Mutating a nanobody against a helical MADF domain

A protein surface that mixes oily and charged side chains poses two chemical problems at once. A binder has to cover the hydrocarbon, yet any charge it shields from water needs a new polar partner. The target here, a MADF domain-containing protein from Arctia plantaginis, presents such a site, with leucines and isoleucines lying among lysine and glutamate on a mostly helical surface.

Target sequence: MNEELLISLVQKYRELYDLGDPRYHDEQRRMNIWQEIAQILNETPANCKERWKRIRDNYRRAKKLRVTKSGQAATNIKPIRFDKELSFLSPFICNEHNKI

Starting nanobody: DVQLVESGGGLVQPGGSLRLSCAASGRSLEFLMNGWFRQAPGKEREFVVAILGHKIFKDAVSLEGRFTISRDNAKNTVYLQINSLRPEDTAVYYCASGEFTLGPRTLDPEDVDYWGQGTLVTVSS

This is the structural model for those sequences.
């Protein structure tokens, strides 16, 4: 699966990651979005959702490590894979109380 | 920075076929929306077909089944196969690439980030 393209596609659909989006909980809209992403990637909607969850969770974990070390020398932390491509997630994944 | 170079245009008889090529440098086309436009003499540039990943985006004209887009990621090249050529297909054909937009059918000219130089297709009787 082309993970870089998957990330780009998710970024275009705020419903998938922005809790403040009025359609965030719209299950029919979310299903339609995953079907569109799946057509573009030549994958199943289930596989796209599963891969995105893995990418997002790995990024969240890596960012949490960075926050935990904020009182230390952060210069020793290596770059996160897809850090540039996933930067749009930073406002939505740094809040431990809003996990969905 | 992306550079696009078209080739494969020429003079053909009605009912013939051509395969146009668009070779890209600077950036991989597999992460962009890639497409073809054409401009007949005295007309505005019009959308023909585009591809993003495995999904093909068509206009009503391209739905006639005579225009087929494909991409070779290893060669960083997009192709346009034109079959059953008609005199009205005479135009300069332009390769186009850009960041994708969430549109149902087309790559709008205002969304195109990179244009090729064009390749002339002439269909004569």
């Amino acid at each position: 699966m082309n993970e870089e393209l998957l990330i780009s596609l998710v970024q275009k659909y705020r419903e998938l990651y922005d809790l403040g989006d009025p359609r965030y909980h719209d299950e029919q809209r979310r299903m339609n979005i995953w079907q569109e992403i799946a057509q573009i990637l030549n994958e199943t909607p289930a596989n796209c959702k599963e891969r995105w969850k893995r990418i997002r969770d790995n990024y969240r974990r890596a960012k949490k490590l960075r926050v935990t070390k904020s009182g230390q020398a952060a210069t020793n932390i290596k770059p996160i894979r897809f850090d540039k491509e996933l930067s749009f997630l930073s406002p939505f994944i740094c809040n431990e109380h809003n996990k969905i | 920075d992306v550079q696009l170079v078209e080739s494969g245009g020429g003079l053909v008889q009605p009912g013939g076929s051509l395969r146009l090529s668009c070779a890209a440098s600077g950036r991989s086309l597999e992460f962009l929306m890639n497409g073809w436009f054409r401009q007949a003499p005295g007309k505005e540039r019009e959308f023909v077909v585009a591809i993003l990943g495995h999904k093909i985006f068509k206009d009503a004209v391209s739905l006639e089944g005579r225009f087929t887009i494909s991409r070779d990621n290893a060669k960083n090249t997009v192709y346009l196969q034109i079959n059953s050529l008609r005199p009205e297909d005479t135009a300069v054909y332009y390769c186009a690439s850009g960041e994708f937009t969430l549109g149902p059918r087309t790559l709008d000219p205002e969304d195109v980030d990179y244009w090729g130089q064009g390749t002339l297709v002439t269909v004569s009787s």

All structures and outcomes here are computed from predicted interfaces, and none is measured. Residues are numbered sequentially along each chain, with no antibody numbering scheme, and every mutation is in the binder.

At the start, the binder's CDR2 loop meets the target around I40. Binder L52 rests against that residue, H54 forms a backbone-to-backbone hydrogen bond with it, and K55 lies beside it in a salt bridge with target E36. In CDR3, F100 covers target S8, L9 and K12, while L102 touches target K12 and Y13. Each mutant is made from the best design so far and compared with it.

Against the starting design, F100L with T101I likely loses heavily on binding. The model can no longer place the binder reliably. Leucine offers target S8, L9 and K12 less surface than the phenylalanine ring, and isoleucine removes a hydroxyl from a CDR3 residue that had no stable contact. Either could be responsible.

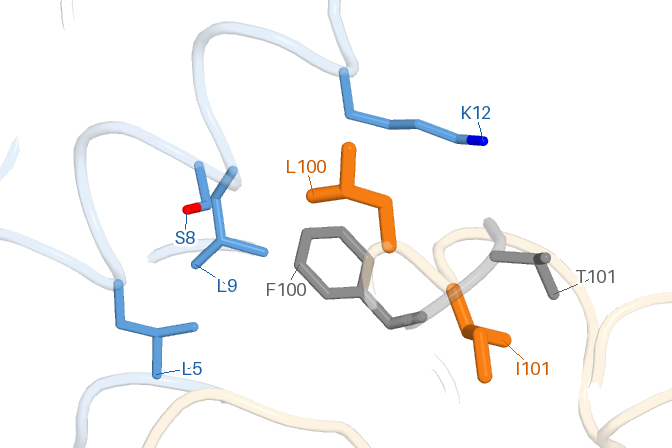
Binder mutations F100L and T101I near target L5, S8, L9 and K12, with old side chains in gray, new ones in orange and target residues in blue. The close-ups each come from a single predicted structure, whose polar contacts are dashed; the text goes by what most predictions agree on, which may be fewer bonds.

According to the structural model, K55R with F100L sharply decreases binding, again leaving no dependable arrangement of the two proteins. Arginine keeps the charge that paired with target E36, but its broad, flat tip has a different geometry. The smaller side chain at 100 is common to both mutants, which raises suspicion without isolating it.

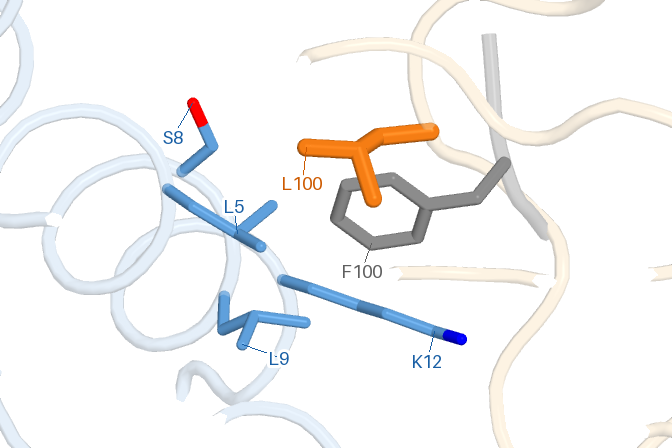
F100L beside target L5, S8, L9 and K12.

For binding to the target, H54Y with F100L is predicted to be roughly inconsequential, so the starting design stays. Binder Y54 keeps the backbone hydrogen bond and the contacts with target L41 and N42, and also leans on I40. L100 retains only target L9. A gain at one position may offset a loss at the other, and evidently F100L does not always undo the modelled complex.

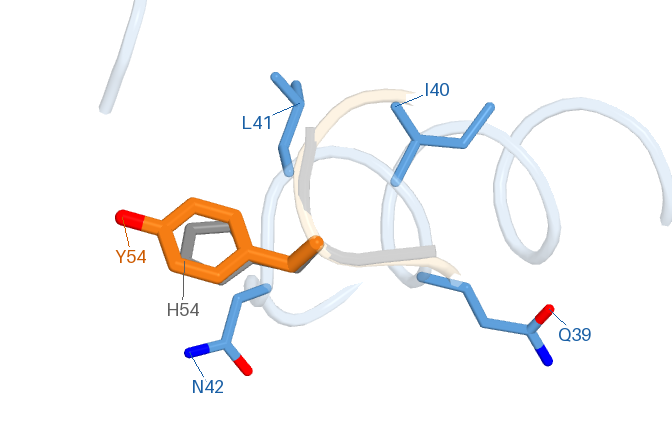
H54Y beside target Q39, I40, L41 and N42.

In this binder, combining E30T, F31Y, G53S and L102I greatly reduces predicted binding, and the docking becomes uncertain. Binder E30, F31 and G53 only grazed the target, while L102 lay against K12 and Y13. Serine adds bulk where glycine approached target L5 and I40, and isoleucine moves the branch closer to the backbone. Crowding is plausible, but the four effects cannot be separated.

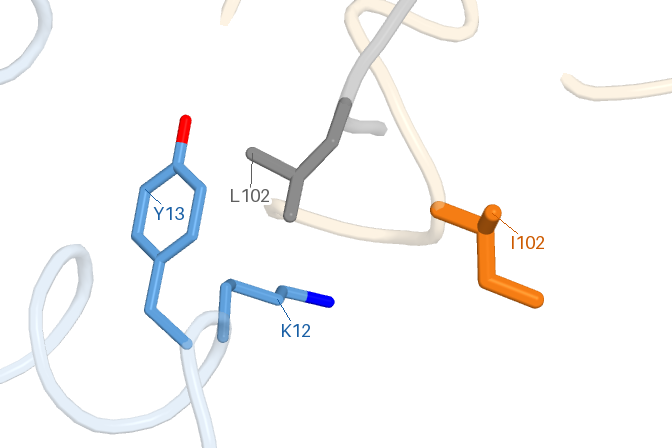
L102I near target K12 and Y13, with the mutant overlaid on the earlier design's pose.

Against the starting design, E30V with P104A likely wins on binding, and this mutant becomes the best design so far. In CDR1, V30 brushes target L5 as well as N2, and its neighbor F31 now settles against L5. Binder A104, like the proline before it, makes no lasting contact, yet F100 trades target L9 for E36 and I40. Removing a charge near a leucine and freeing the CDR3 backbone may together let the loops reseat.

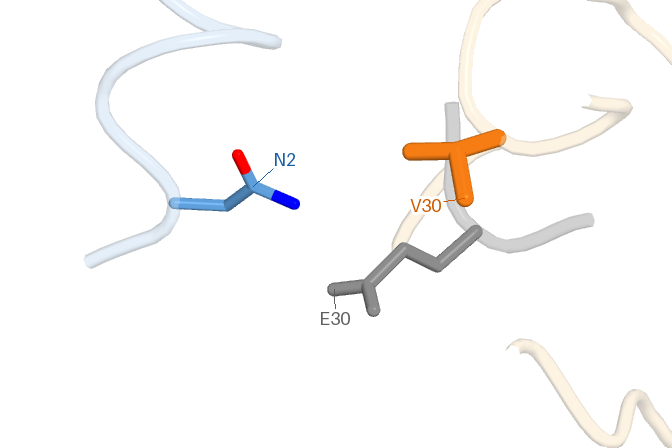
E30V beside target N2.

According to the structural model, F57W with F100L increases binding, and both are carried forward. Binder F57 had no consistent contact, whereas the larger tryptophan just reaches target E36 and I40. L100 exchanges the ring's firm contact with those two residues for light touches on them and on target L9 and Y13. Such faint contacts explain little of the gain, but they show why a mutation is worth judging afresh once its surroundings have moved.

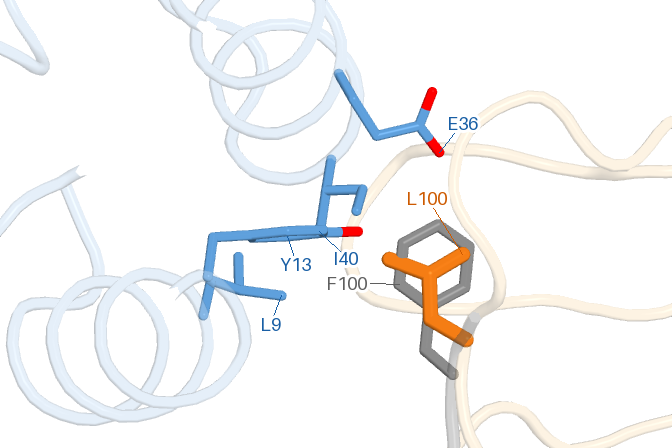
F100L among target L9, Y13, E36 and I40.

For binding to the target, K55R with T101I is predicted to be harmful. Binder R55 reproduces what lysine does in this design: a salt bridge with target E36, a hydrogen bond to Q39, and contact with Q39 and I40. Binder I101 adds only a glancing touch on E36. The contacts do not explain the loss, although T101I has now appeared in two losing mutants.

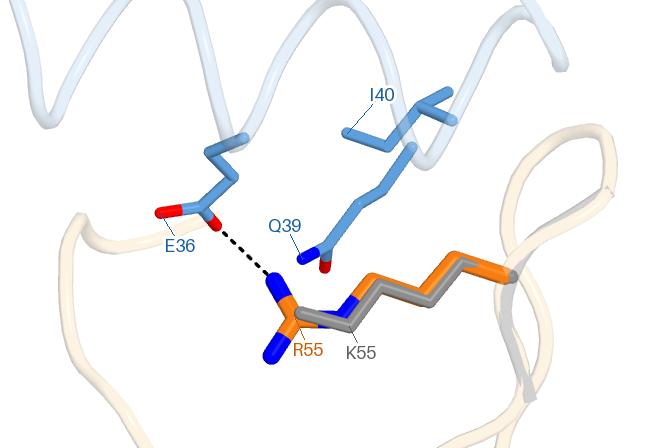
K55R beside target E36, Q39 and I40.

In this binder, the set V30T, G53R, L100I and L102R severely reduces expected binding, with no trustworthy placement on the target. Binder L102 had come to lie against target Y13, I33 and E36, and arginine brings a charge to that partly oily patch. A second arginine replaces the tiny G53 near target L5 and I40. These seem likelier causes than the two milder swaps.

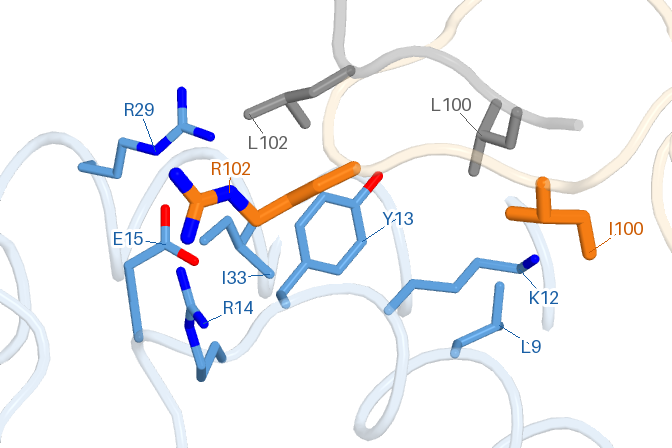
L102R and L100I near target L9, K12, Y13, R29 and I33, with the mutant overlaid on the earlier design's pose.

Against the best design so far, the combination of S28D, L32Y, L52Y and K55R likely wins on binding, and all four are kept. Where binder L52 touched only target I40, Y52 spans L9 and I40 and hydrogen bonds to K12. Tyrosine suits such a spot, with a ring for the hydrocarbon and a hydroxyl for the charged amine. Binder Y32 also brushes target K12, and F31 gains a backbone hydrogen bond to it. Binder D28 makes no stable contact, and R55 keeps lysine's partners, so the new interactions around target K12 are the most plausible source of the gain.

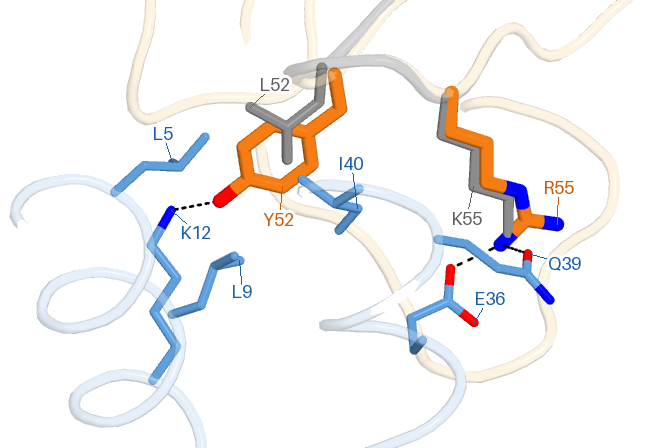
K55R and L52Y with target L5, L9, K12, E36, Q39 and I40.

According to the structural model, Y52F with R55F drastically decreases binding, and the complex is no longer well defined. The first mutation removes the hydroxyl that bonded to target K12. The second removes the group that paired with target E36 and Q39. Rings alone probably cannot satisfy these polar side chains.

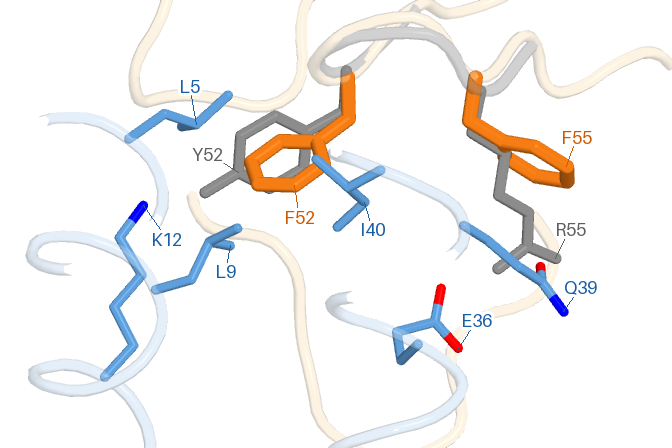
Y52F and R55F near target L9, K12, E36, Q39 and I40, with the mutant overlaid on the earlier design's pose.

For binding to the target, G53Q, H54Y, E99T and L102I together are predicted to be very harmful, leaving the binder's position unresolved. Binder E99 forms a salt bridge with target K12 in the best design so far, and neutral threonine cannot replace it. The mutant also fills the space at G53 and reshapes L102, which now rests on target N32, I33 and E36. H54Y was accommodated earlier, making it a weaker suspect.

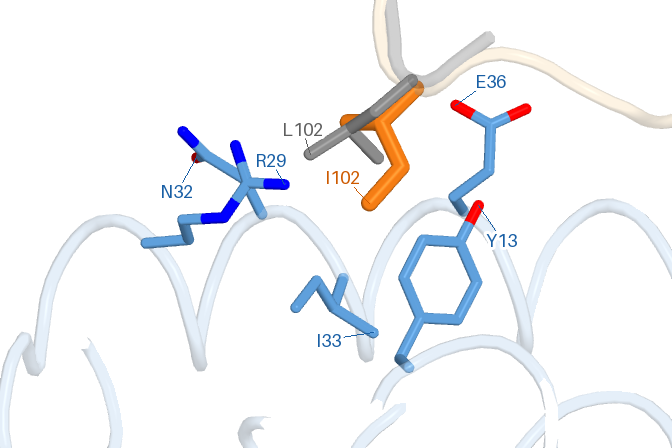
L102I near target Y13, R29, N32, I33 and E36, with the mutant overlaid on the earlier design's pose.

In this binder, F31Y with L102R strongly reduces predicted binding, and no reliable complex emerges. Binder F31 lay against target E4, L5 and S8, where an added hydroxyl may not fit. Arginine at 102 could in principle pair with target E36, but it gives up the compact leucine that covered I33. A nearby opposite charge does not guarantee a useful salt bridge.

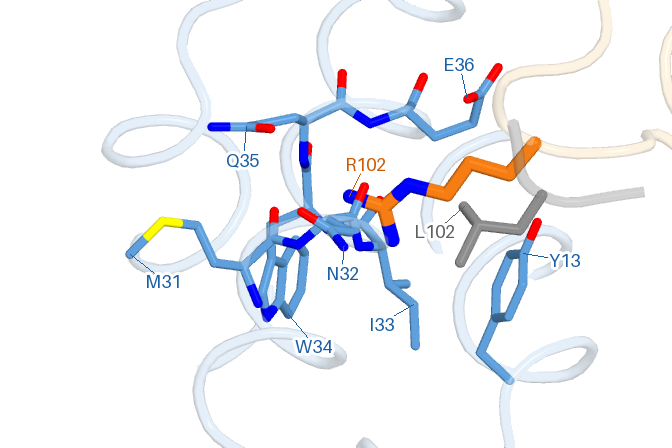
L102R near target Y13, N32, I33 and E36, with the mutant overlaid on the earlier design's pose.

Against the best design so far, Y32I with Y52L likely loses on binding. Binder L52 falls back to touching only target I40, giving up L9 and the hydrogen bond to K12. Binder I32 loses the light touch on K12, and F31's backbone bond to it disappears too. This near reversal of the earlier gain supports the value of the two tyrosines as a pair.

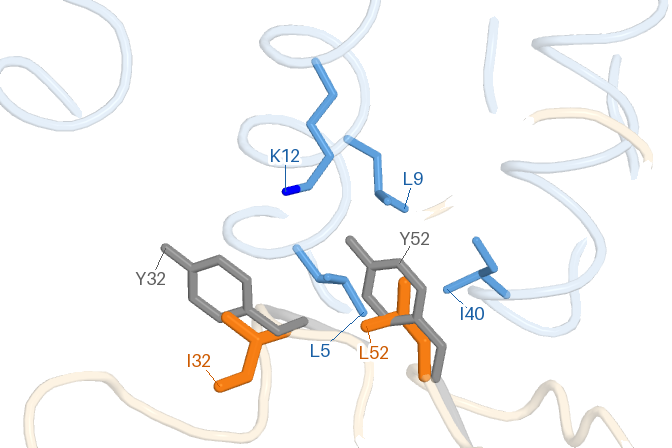
Y52L and Y32I with target L5, L9, K12 and I40.

According to the structural model, V30I with H54F greatly decreases binding, and the binder finds no convincing position. Isoleucine enlarges a residue that only skimmed target N2 and L5. Phenylalanine could still make H54's backbone bond to target I40, but lacks a polar group to present near N42. Histidine and tyrosine both have one, which might matter, though V30I clouds the comparison.

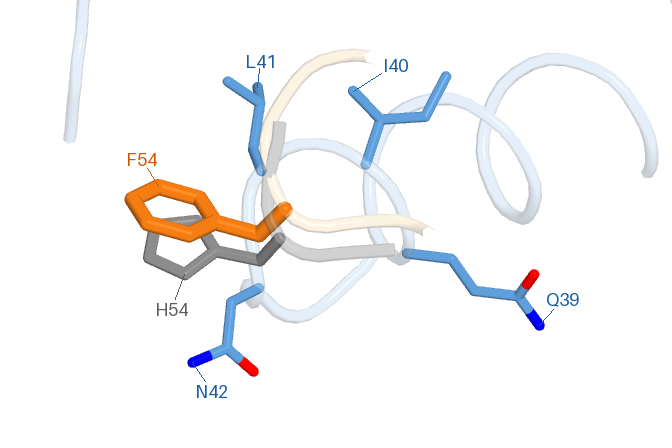
H54F beside target Q39, I40, L41 and N42.

For binding to the target, the set Y52G, G53K, L102Y and G103D is expected to be highly harmful, and the modelled docking is unreliable. Glycine at 52 erases the side chain linking target L9, K12 and I40, while lysine and tyrosine add bulk at 53 and 102. Aspartate at 103 places a negative charge near target E36, which may repel it.

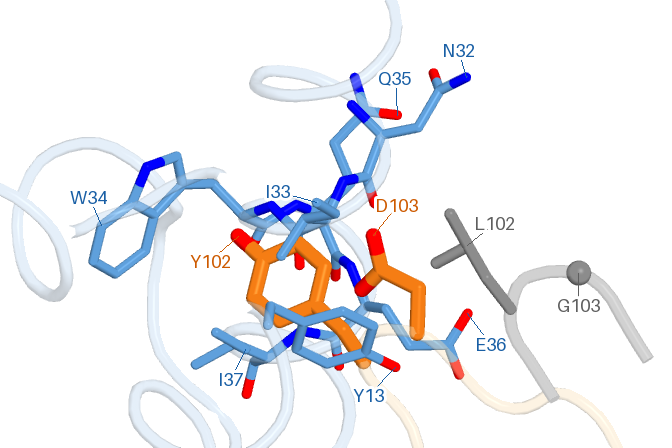
L102Y and G103D near target Y13, N32, I33 and E36, with the mutant overlaid on the earlier design's pose.

In this binder, Y32T with Y52H sharply reduces predicted binding, leaving the interface undetermined. Both replacements can form hydrogen bonds, but both are shorter than tyrosine. Histidine probably cannot reach target K12 while also covering L9 and I40, so polarity alone seems insufficient.

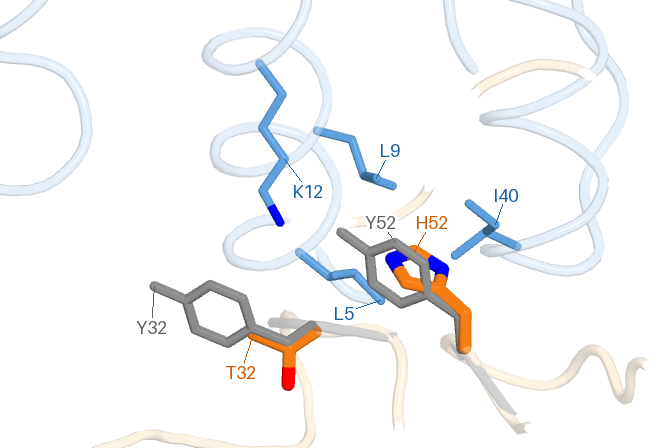
Y52H and Y32T near target L5, L9, K12 and I40, with the mutant overlaid on the earlier design's pose.

Against the best design so far, R55Q with E99W likely loses badly on binding, and the model cannot settle on a complex. The pair removes the binder's charged partners for both target E36 and K12. Glutamine might still hydrogen bond and tryptophan offers ample surface, but neither can form a salt bridge.

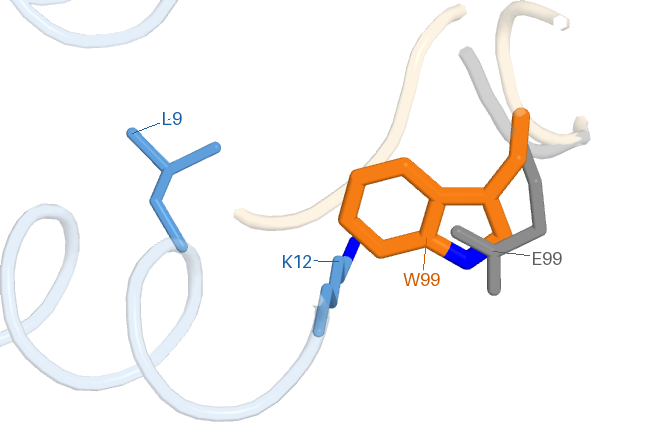
E99W near target L9 and K12, with the mutant overlaid on the earlier design's pose.

According to the structural model, W57K with L102F decreases binding by a wide margin, with no credible placement. Lysine replaces a large ring that lightly touched target E36, and phenylalanine may be too bulky for leucine's place against target N32, I33 and E36. Every replacement of L102 has fared poorly, though always alongside other mutations.

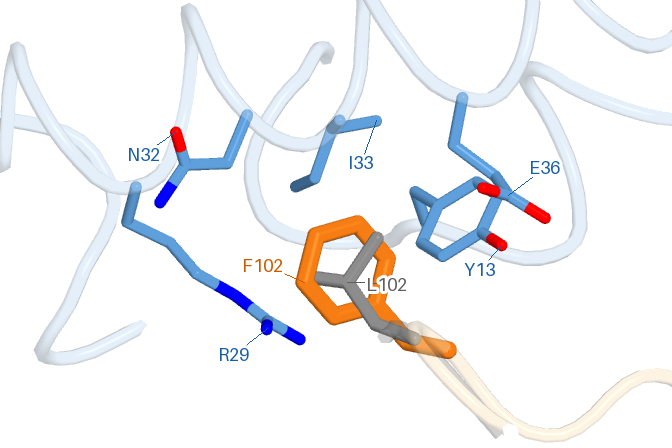
L102F near target Y13, R29, N32, I33 and E36.

The best design overall carries S28D, E30V, L32Y, L52Y, K55R, F57W, F100L and P104A. It is predicted to bind far better than the starting nanobody, and its interface is modelled with confidence.

Final nanobody: DVQLVESGGGLVQPGGSLRLSCAASGRDLVFYMNGWFRQAPGKEREFVVAIYGHRIWKDAVSLEGRFTISRDNAKNTVYLQINSLRPEDTAVYYCASGELTLGARTLDPEDVDYWGQGTLVTVSS

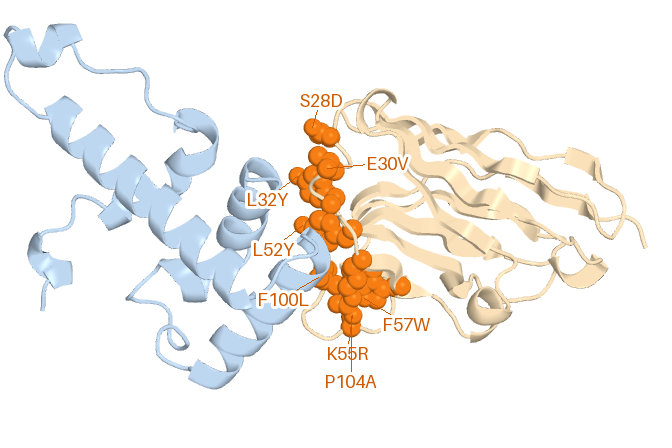
The whole final complex, with the target in pale blue, the binder in pale orange and side chains that differ from the start as orange spheres.

The predictions favor a binder that covers this target's oily patches while giving K12 and E36 polar partners. Target K12 is met by the charge of binder E99, the hydroxyl of Y52 and the backbone of F31, with Y32 close by. Tyrosine at 52 also covers target L9 and I40. Target E36 and Q39 suit a long, positive side chain at binder position 55, where lysine and arginine make the same contacts. Binder H54 holds target I40 through the backbone, F31 covers target L5, and the leucines at 100 and 102 lie against target E36, with L102 also covering N32 and I33.

The predictions disfavor removing either salt bridge, replacing the tyrosines, giving G53 a side chain, putting isoleucine at 101, or exchanging L102 for a charged, aromatic or differently branched residue. Since every mutation was tested in combination, these are patterns across mutants, and the share due to any single residue remains uncertain.